# Binder positions and side chains on an ArsR-type HTH domain: a worked mutation series

Target, an HTH arsR-type domain-containing protein from Bacteria: MDTLFSGLISSKTRIRLLVRFFFNPEARSYLRELAKELDVSTNAVREELNQLRKTGLLTSEKNGRSVIYAANTKHPLFPELKSMVGKFLGLDQLIESILTRLGDLEKAYIIDDYAEGKDTGIIDLILVGNIDPYHLNDLSRKTERYIKRKIRTLVLTIEEFKSFEPTLVTRPNLLVWTRQKQR

Starting binder, a 66-residue minibinder: DDDDDDERKYLVYLRIYLQRVKRRLRARIKYFKKNGKSPEYIKPYEGMLELAEMFEEEVDEELEAL

Modelled complex:
């Protein structure tokens, strides 16, 4: 195990790298752009990307003179990795609290930056269902303190979501929870 | 401090979750090795274990800072 190379960036930066690729499976990035986003040297990011490729967690391909990196969505544990990243963002905890305390949640989406895997500090969350907005605001503010990120929410009824859905598909979006059918 | 208690509970939750993930991965890797799976077949699971260890180290550092 090559732990010396894995020590070139902080654990916090490494987590941001994982969010960049594994929260949204459609995410793509080049080395130089990723280093700029993470505010670290290209050598440090290259070493980290090489380790993730060697372990089968990332893929790469050439695009002209550049190399494009993406999550290996064929990884047998990809759903677990996506869940783990979501727990570190605090979204699983927020959604579970909504389900148990606030009402009927039908769907939840992340949009814009976080849907693209960009950990910019503001999570834009769309909640579809019958959700108490006053308790949601309180719950969101508590969650922000734990995850050290700001949360902005838009609550839509199922009917309102039908009208909103054409707008949703025009912007980066990621379904992060949906109600399962029951018999 | 209420904020420290809530943050501690959150971090403990993450740590327990990660310990469960690691246990499942170690069991699957052991099973694959016993059943003759190639190193290439096992490598993605070992990579995931390494990531879970990294997340747990971050959680432990944050807990110690509280």
């Amino acid at each position: 195990m090559d732990t010396l190379f894995s020590g070139l960036i902080s654990s916090k930066t490494r987590i941001r790298l994982l969010v960049r690729f594994f929260f949204n499976p459609e995410a793509r990035s080049y080395l130089r752009e990723l280093a700029k986003e993470l505010d670290v040297s290209t050598n440090a990011v290259r070493e980290e990307l090489n380790q993730l490729r060697k372990t089968g967690l990332l893929t790469s391909e050439k695009n002209g003179r550049s190399v494009i990196y993406a999550a290996n969505t064929k990884h047998p544990l990809f759903p677990e990795l996506k869940s783990m990243v979501g727990k570190f963002l605090g979204l699983d905890q927020l959604i579970e609290s909504i389900l148990t305390r606030l009402g009927d949640l039908e769907k939840a989406y992340i949009i814009d930056d976080y849907a693209e895997g960009k950990d910019t500090g503001i999570i834009d969350l769309i909640l579809v269902g019958n959700i108490d907005p006053y308790h949601l605001n309180d719950l969101s503010r508590k969650t922000e303190r734990y995850i050290k990120r700001k949360i902005r929410t838009l609550v839509l009824t199922i009917e309102e979501f039908k009208s909103f859905e054409p707008t949703l598909v025009t912007r980066p979006n990621l379904l992060v929870w949906t109600r399962q059918k029951q018999r | 401090d209420d904020d420290d208690d809530d943050e501690r509970k959150y971090l403990v939750y993450l740590r327990i979750y990660l310990q469960r993930v690691k246990r499942r991965l170690r069991a699957r890797i052991k099973y694959f090795k016993k059943n003759g799976k190639s190193p290439e077949y096992i490598k993605p699971y070992e990579g995931m274990l390494e990531l879970a260890e990294m997340f747990e180290e971050e959680v432990d550092e944050e807990l110690e800072a509280l």

ArsR-family proteins are typically DNA-binding transcriptional regulators. The site used here is mostly helical. Its middle is apolar, built from the target's Ile15, Leu18, Leu52, Leu77, Leu81, Met84 and Phe88. Charged residues surround that patch: Lys12 and Arg14 on one side, Glu80 and Lys87 along another, and Arg145, Lys148 and Arg149 near the far end.

The binder is a pair of helices. In the starting design, helix 1 placed Asp3, Asp6 and Glu7 near the target's Arg145, Tyr146 and Lys148, then ran Tyr10, Leu14, Tyr17 and Leu18 along Lys87, Phe88 and Met84. Helix 2 laid Met48, Leu51 and Phe55 over the apolar middle, with Glu58 and Glu62 paired to Lys12.

Structures and binding changes alike are a computational model's predictions; nothing here was observed in an experiment. Each variant below is compared with the reference, meaning the best design up to that point.

## 1. p.Arg28Met/p.Leu51Glu

The starting design was the first reference. Arg28, on helix 1, made only marginal contact with the target's Leu77. Leu51, in the middle of helix 2, sat against the target's Leu18, Leu52, Leu57 and Leu81. The variant turned the first into an apolar side chain and the second into an acid.

The pair was predicted to weaken binding severely, so the starting design remained the reference. The model found no dependable placement for the variant, which leaves no new contacts to read. The likely reason is the charge of Glu51, which has no partner among four leucines, although the two mutations were not tested apart.

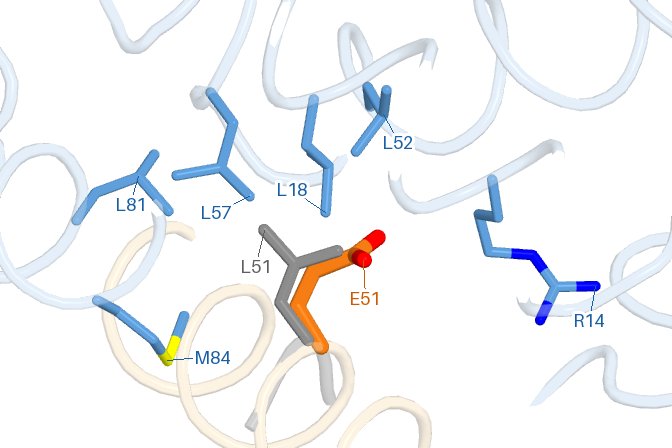
Close-up of p.Leu51Glu laid onto the earlier design's pose, with the old side chain gray, the new one orange and the target's residues, including Leu18, Leu52, Leu57 and Leu81, blue. These views use one predicted model apiece and draw its polar contacts as dashes; some don't hold up in repeat predictions, and the text doesn't count them.

## 2. p.Tyr45His/p.Gly47Leu

Both mutations fell near the start of helix 2. Tyr45 lay against the target's Pro76 and Leu77. Gly47, with no side chain to offer, only grazed Thr55 and Leu57.

Together they were predicted to strengthen binding by a large margin, and this variant became the new reference. His45 kept Leu77 but gave up Pro76, while Leu47 reached the target's Arg14 and Thr55. Elsewhere, the binder's Arg24 and Arg28 formed salt bridges with Glu80, and the Glu62 pairing with Lys12 disappeared. A plausible contributor is the apolar surface that Leu47 added where glycine had none, but the shares of the two mutations cannot be separated.

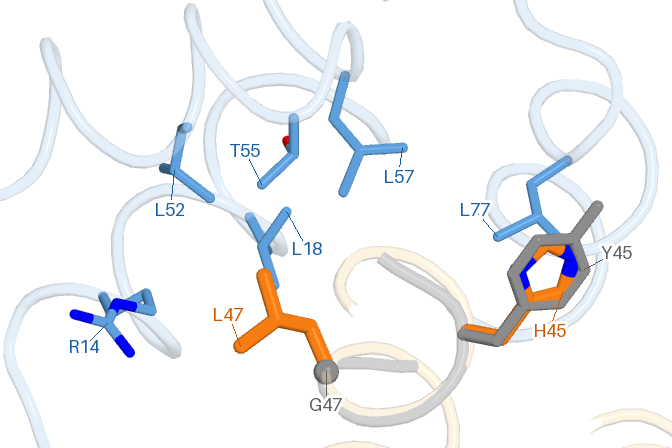
Close-up of p.Gly47Leu and p.Tyr45His, with the old binder laid onto the new pose and the target's Arg14, Leu52, Thr55 and Leu77 among the residues drawn.

## 3. p.Met54Tyr/p.Phe55Met

These neighbors lie in the second half of helix 2. In the reference, Met54 touched the target's Ser11 and Ile15, and Phe55 covered Val19, Met84, Val85 and Phe88. The variant put an aromatic ring at 54 and removed one at 55.

The exchange was predicted to be tolerated, with binding about level, and the reference was kept. Tyr54 held on to Ile15, and Met55 still met Met84, Val85 and Phe88. The binder's Glu50 also gained a hydrogen bond to Ser11. Methionine is large and apolar, which probably let it stand in for phenylalanine, though a small effect at one position could be hiding an opposite one at the other.

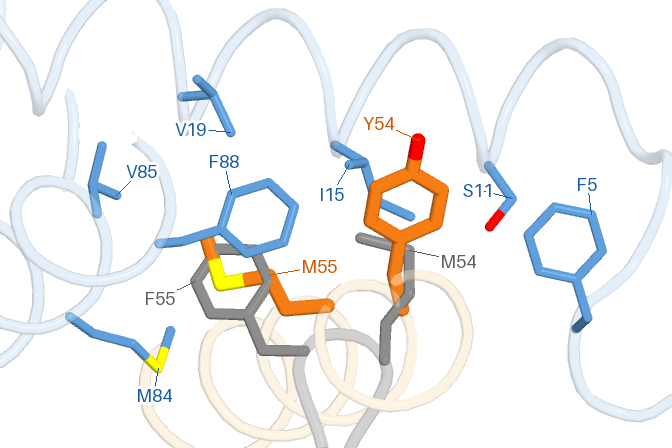
Close-up of p.Phe55Met and p.Met54Tyr, with the target's Ser11, Ile15, Met84, Val85 and Phe88 among the residues drawn.

## 4. p.Tyr10Leu/p.Leu14Asp/p.Phe55Val

Tyr10 and Leu14 sit on helix 1, and Phe55 on helix 2. Tyr10's side chain hydrogen-bonded to the backbone of the target's Lys87 and its ring lay on Gln93 and Tyr146. Leu14 rested on Lys87 and Phe88. Phe55 covered the same four residues as before.

This triple variant was predicted to be highly damaging, and the reference stood. The whole pose shifted. Leu10 met only Glu96, and Val55 was left with Lys87 and Phe88. Asp14 paired with Lys87 but also came near the like-charged Asp92. The salt bridges from Asp3 to Arg145 and from Glu7 to Lys148 were both lost. Swapping an apolar residue for an acid at 14 is a reasonable suspect, but three simultaneous mutations leave the blame shared.

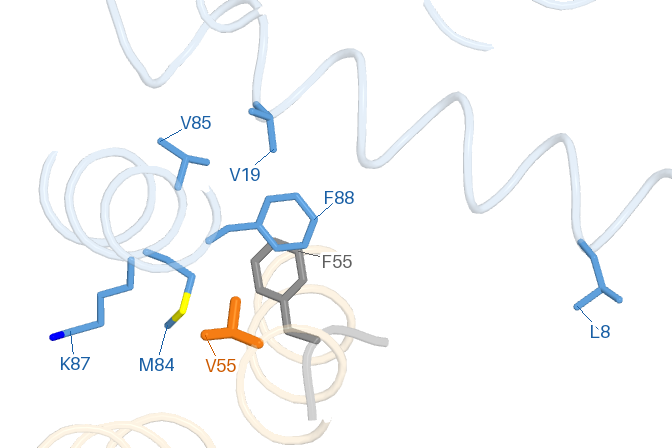
Close-up of p.Phe55Val, with the target's Val19, Met84, Val85, Lys87 and Phe88 among the residues drawn.

## 5. p.Leu18Phe/p.Leu51Ile

Leu18 of the binder, on helix 1, touched the target's Met84. Leu51, opposite it on helix 2, lay against the target's Ile15, Leu18 and Met84. Both replacements were apolar: one larger, the other a branched residue of equal size.

Binding was predicted to be stronger, a clear gain though not one described as large, and the variant became the new reference. Phe18 kept Met84 and added Phe88. Ile51 met Phe5, Leu18, Leu81 and Met84. The binder's Leu14 lost Phe88 in the process. The larger ring at 18 probably helped by covering more apolar surface, but its effect was not isolated from that of Ile51.

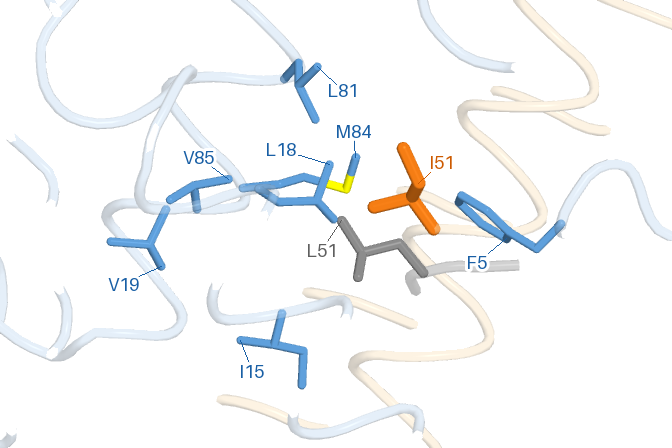
Close-up of p.Leu51Ile, with the target's Phe5, Ile15, Leu18, Leu81 and Met84 among the residues drawn.

## 6. p.Tyr17Asp/p.Arg24Tyr/p.Met48Leu

Tyr17 and Arg24 both belong to helix 1. Tyr17 lay on the target's Met84 and Lys87, and Arg24 held a salt bridge with Glu80. Met48, on helix 2, covered Leu77, Glu80, Leu81 and Met84.

The combination was predicted to weaken binding greatly, and the reference did not change. Asp17 had little more than a glancing contact with Lys87, and Tyr24 had no steady contact at all. Leu48, by contrast, kept Leu77, Leu81 and Met84. The losses therefore gathered on helix 1, where a broad aromatic side chain and a paired charge had both gone. That makes positions 17 and 24 the likelier sources, without saying which mattered more.

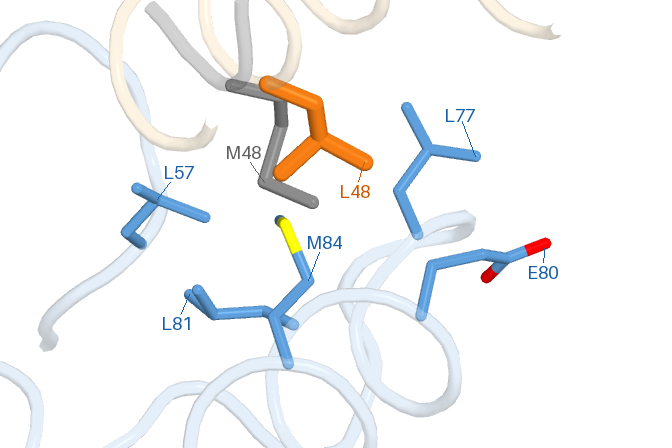
Close-up of p.Met48Leu, with the target's Leu57, Leu77, Glu80, Leu81 and Met84 drawn.

## 7. p.Pro44Ala/p.Glu50Ser

Pro44, near the start of helix 2, touched the target's Thr55. Glu50, one turn further on, lay over Thr3, Leu4 and Phe5 and hydrogen-bonded to Thr3 and to the backbone of Leu4 and Phe5.

Despite that long list, the variant was predicted to be neutral, and the reference was retained. Ala44 kept Thr55. Ser50 only skimmed Phe5 and Arg14. New contacts appeared from the binder's Tyr41 to Pro76 and from Glu62 to Lys148. The polar contacts made by Glu50 appear to have been worth little overall, perhaps because a charged side chain gains little beside mostly apolar neighbors.

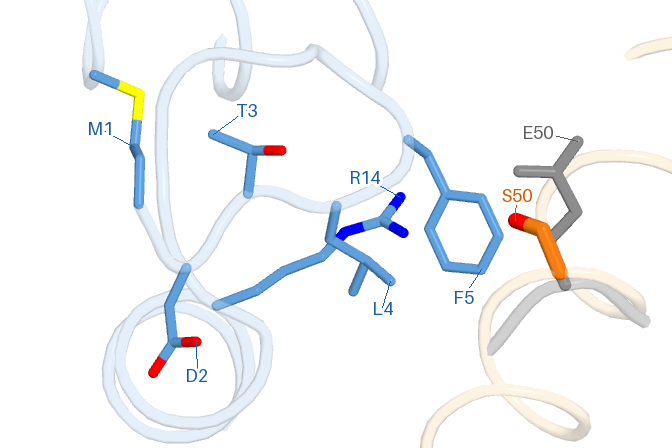
Close-up of p.Glu50Ser, with the target's Thr3, Leu4, Phe5 and Arg14 among the residues drawn.

## 8. p.Glu7Arg/p.Asn35Arg/p.Met48Val

Glu7, near the start of helix 1, touched the target's Tyr146 and paired with Lys148. Asn35, at the far end of that helix, had no steady target contact. Met48 was again the residue over Leu77, Glu80, Leu81 and Met84.

This variant was predicted to be advantageous, by a clear margin, and replaced the reference. Arg7's side chain hydrogen-bonded to the backbone of Tyr146 and Ile147 and lay on Lys148, even though it also sat near the like-charged Arg149. Asp6 gained a salt bridge with Arg145. Arg35 still touched nothing steadily, and Val48 kept just Leu77 and Leu81. The contacts do not settle which mutation brought the gain; the new hydrogen bonds and Asp6's salt bridge are candidates.

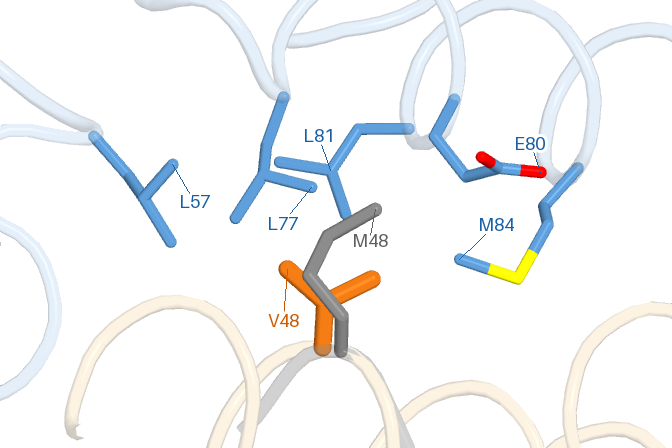
Close-up of p.Met48Val, with the target's Leu57, Leu77, Glu80, Leu81 and Met84 drawn.

## 9. p.Glu46Asp/p.Ile51Phe

Glu46 had no steady contact with the target. Ile51, in the middle of helix 2, lay against the target's Leu18 and Leu81. The first mutation kept the charge, and the second brought in a larger apolar ring.

Binding was predicted to stay essentially level, so the reference carried on. Asp46 remained without a steady contact. Phe51 kept both leucines and added Arg14 and Leu52, while Leu47 lost its contact with Leu52. The apolar character of position 51 was preserved, which probably explains why the change was accepted.

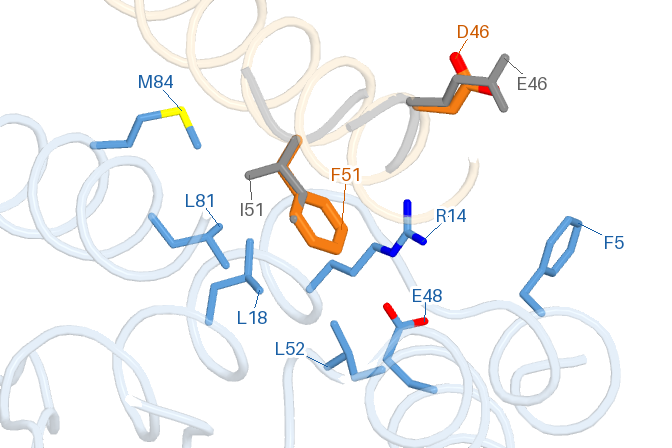
Close-up of p.Ile51Phe and p.Glu46Asp, with the target's Arg14, Leu18, Leu52 and Leu81 among the residues drawn.

## 10. p.Leu14Ile/p.Val48Asp

Leu14 rested on the target's Lys87. Val48 lay on Leu77 and Leu81. The variant altered the shape of one apolar residue and gave the other a negative charge.

It was predicted to weaken binding severely, and the reference was left in place. Ile14 still touched Lys87. Asp48 stayed beside Leu77 and Leu81, now with the like-charged Glu80 close by. Tyr10 also lost its hydrogen bond to the backbone of Lys87. An acid set against leucines and near another acid is the probable cause, though Ile14 was not tested alone.

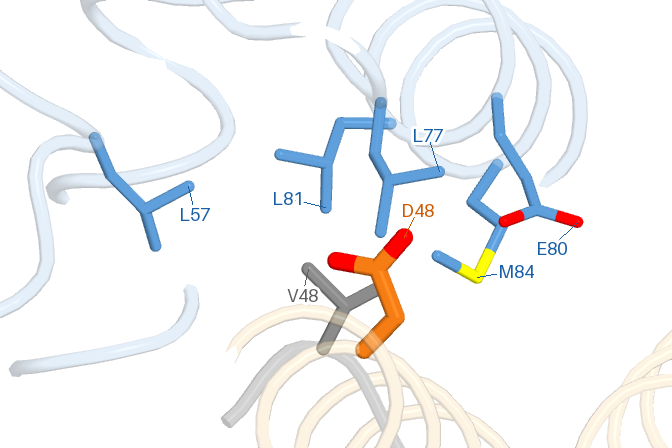
Close-up of p.Val48Asp, with the target's Leu57, Leu77, Glu80, Leu81 and Met84 drawn.

## 11. p.Tyr10His/p.Arg28Tyr

Tyr10 hydrogen-bonded to the backbone of the target's Lys87 and lay on Gly90, Gln93 and Tyr146. Arg28, further along helix 1, made only faint contact with Leu77 and Glu80.

The two mutations were predicted to be tolerated, with no real change in binding, and the reference stayed. His10 formed a hydrogen bond to Gln93 and lay on Gln93, Tyr146 and Ile147. Tyr28 had no steady contact. Histidine is also aromatic and polar, so it could plausibly replace much of what tyrosine did.

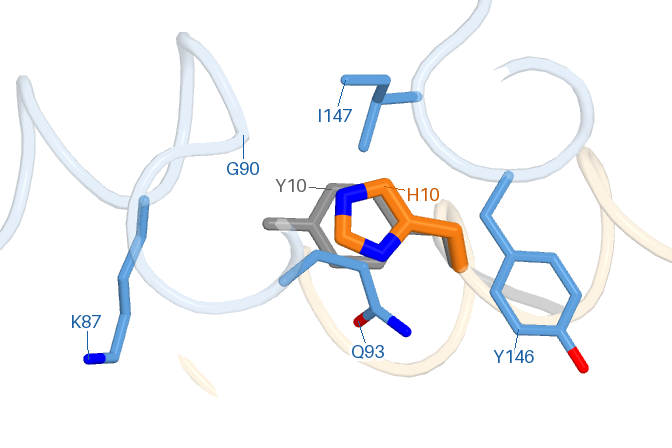
Close-up of p.Tyr10His, with the target's Lys87, Gly90, Gln93, Tyr146 and Ile147 drawn.

## 12. p.Pro44Ala/p.Glu50Ser/p.Met54Asp

The first two mutations repeated an earlier pair, now on a newer reference. Pro44 touched Thr55, and Glu50 touched Leu4 and hydrogen-bonded to its backbone. Met54 lay on the target's Ser11, Arg14 and Ile15.

Once more binding was predicted to be about the same, and the reference held. Ala44 kept Thr55, and Ser50 hydrogen-bonded to Arg14. Asp54 gave up Ile15 but formed a salt bridge with Arg14. That new charge pair may have offset the lost apolar contact.

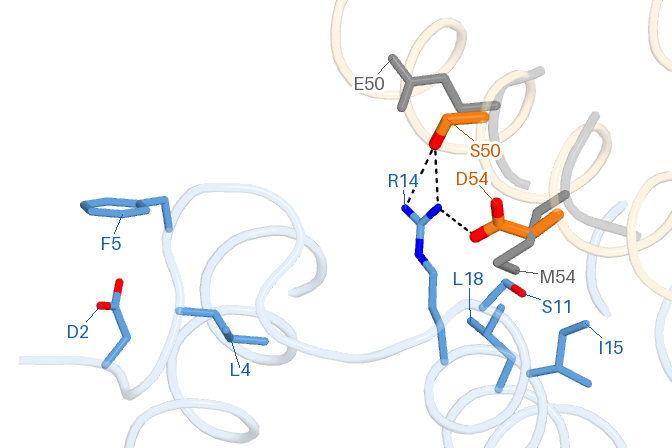
Close-up of p.Met54Asp and p.Glu50Ser, with the target's Leu4, Ser11, Arg14 and Ile15 among the residues drawn.

## 13. p.Val48Trp/p.Ile51Trp

Val48 and Ile51 lay side by side on the apolar middle, the first on the target's Leu77 and Leu81, the second on Leu18 and Leu81. Both became tryptophan, the largest side chain available.

The double variant was predicted to be damaging, and the reference remained. Yet the local contacts grew: Trp48 added Glu80 and Met84, and Trp51 added Leu52 and Leu57. Tyr17, across on helix 1, lost its hydrogen bonds to Ser83 and to the backbone of Met84. Contacts alone do not explain the result, but two such bulky residues may have been too much for the space.

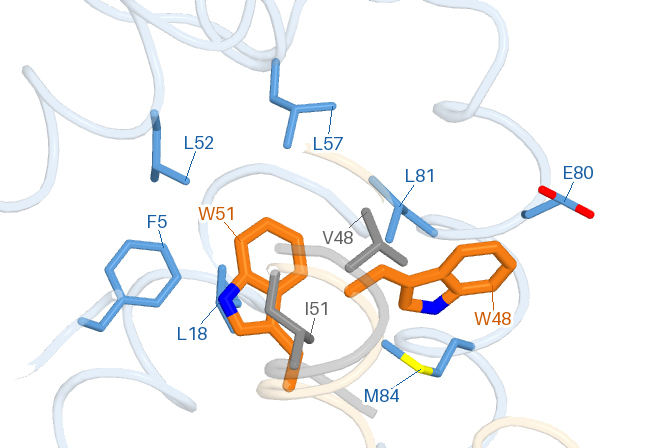
Close-up of p.Ile51Trp and p.Val48Trp, with the target's Leu18, Leu52, Leu57, Leu81 and Met84 among the residues drawn.

## 14. p.Leu14Ala/p.Glu58Asp/p.Glu62Met

Leu14 lay on the target's Lys87. Glu58, late in helix 2, paired with Lys12 and touched Ile15 and Phe88. Glu62 made slight contact with Lys148.

Binding was predicted to be weaker, and the reference was not replaced. Ala14 scarcely reached Lys87. Asp58 kept its salt bridge and Phe88 but lost Ile15, and Met62 had no steady contact. Asp6 also lost Arg145 and Tyr146. Shorter side chains at 14 and 58 probably gave up useful surface, in proportions this variant cannot reveal.

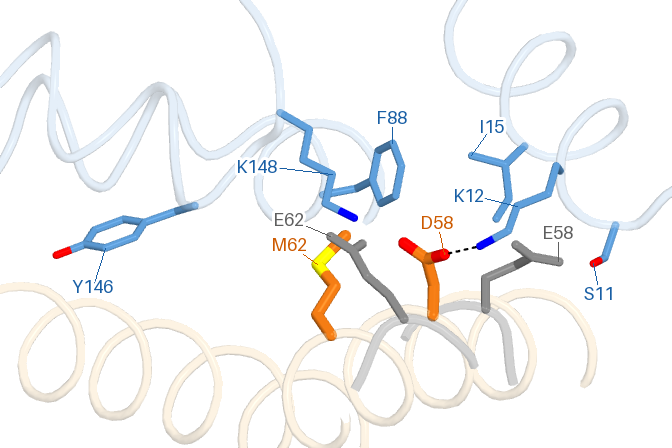
Close-up of p.Glu58Asp and p.Glu62Met, with the target's Lys12, Ile15, Phe88 and Lys148 among the residues drawn.

## 15. p.Tyr10Phe/p.Glu62Gln

Tyr10 still had its hydrogen bond to the backbone of Lys87 and its ring on Gly90, Gln93 and Tyr146. Glu62 still brushed Lys148. The variant removed a hydroxyl from one and a charge from the other.

Neither strengthening nor weakening of any note was predicted, and the reference was unchanged. Phe10 kept all three ring contacts and added Ile147, while Gln62 made faint contact with Phe88. Asp6 lost its salt bridge with Arg145. The preserved aromatic ring probably made up for the missing hydrogen bond.

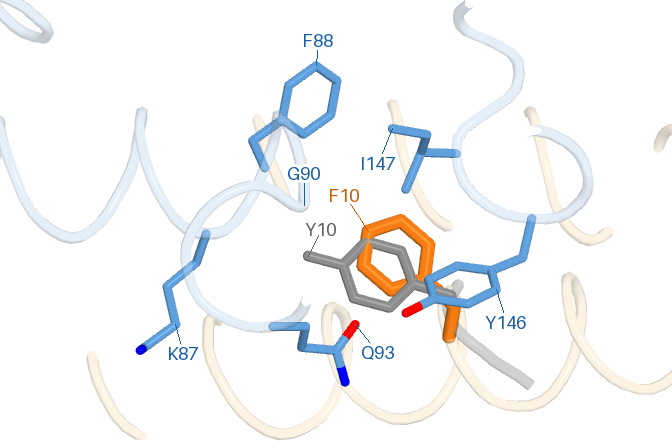
Close-up of p.Tyr10Phe, with the target's Lys87, Gly90, Gln93, Tyr146 and Ile147 among the residues drawn.

## The overall best design

The best design was the variant from section 8. It carried p.Glu7Arg, p.Leu18Phe, p.Asn35Arg, p.Tyr45His, p.Gly47Leu, p.Met48Val and p.Leu51Ile, and was predicted to bind far more strongly than the starting design.

Final binder: DDDDDDRRKYLVYLRIYFQRVKRRLRARIKYFKKRGKSPEYIKPHELVLEIAEMFEEEVDEELEAL

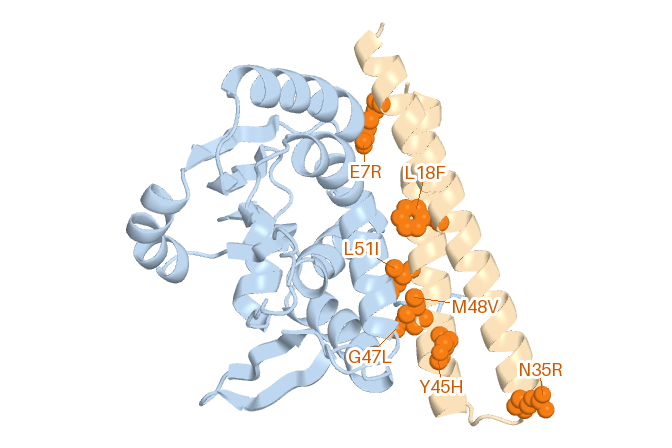
The whole final complex, with the target pale blue, the binder pale orange and the side chains that differ from the start shown as orange spheres.

## What this target wants from a binder

The predictions favored an apolar stripe on helix 2 facing the target's Leu18, Leu77, Leu81 and Met84. Position 51 accepted isoleucine or phenylalanine, and position 48 did well as valine. Acids at either were part of severe losses, and tryptophan at both together was unfavorable. Position 55 suited a large apolar residue such as phenylalanine or methionine; valine appeared only in a failing triple variant. Leucine at 47 and phenylalanine at 18 came with gains, each alongside another mutation.

On helix 1, position 10 seemed to need an aromatic ring more than any particular hydrogen bond, since tyrosine, histidine and phenylalanine came out level. Leucine at 14 and tyrosine at 17 look worth keeping, though their replacements were always tested in company.

Charge belonged at the edges, matched to its partner: acids at 3 and 6 for Arg145, acids at 58 and 61 for Lys12, and arginine at 24 for Glu80. Arginine at 7 arrived with a gain despite its basic neighbors. Positions 44, 50 and 54 were forgiving, which makes them sensible places to adjust other properties. What the predictions most consistently disfavored was an acid buried among the target's leucines.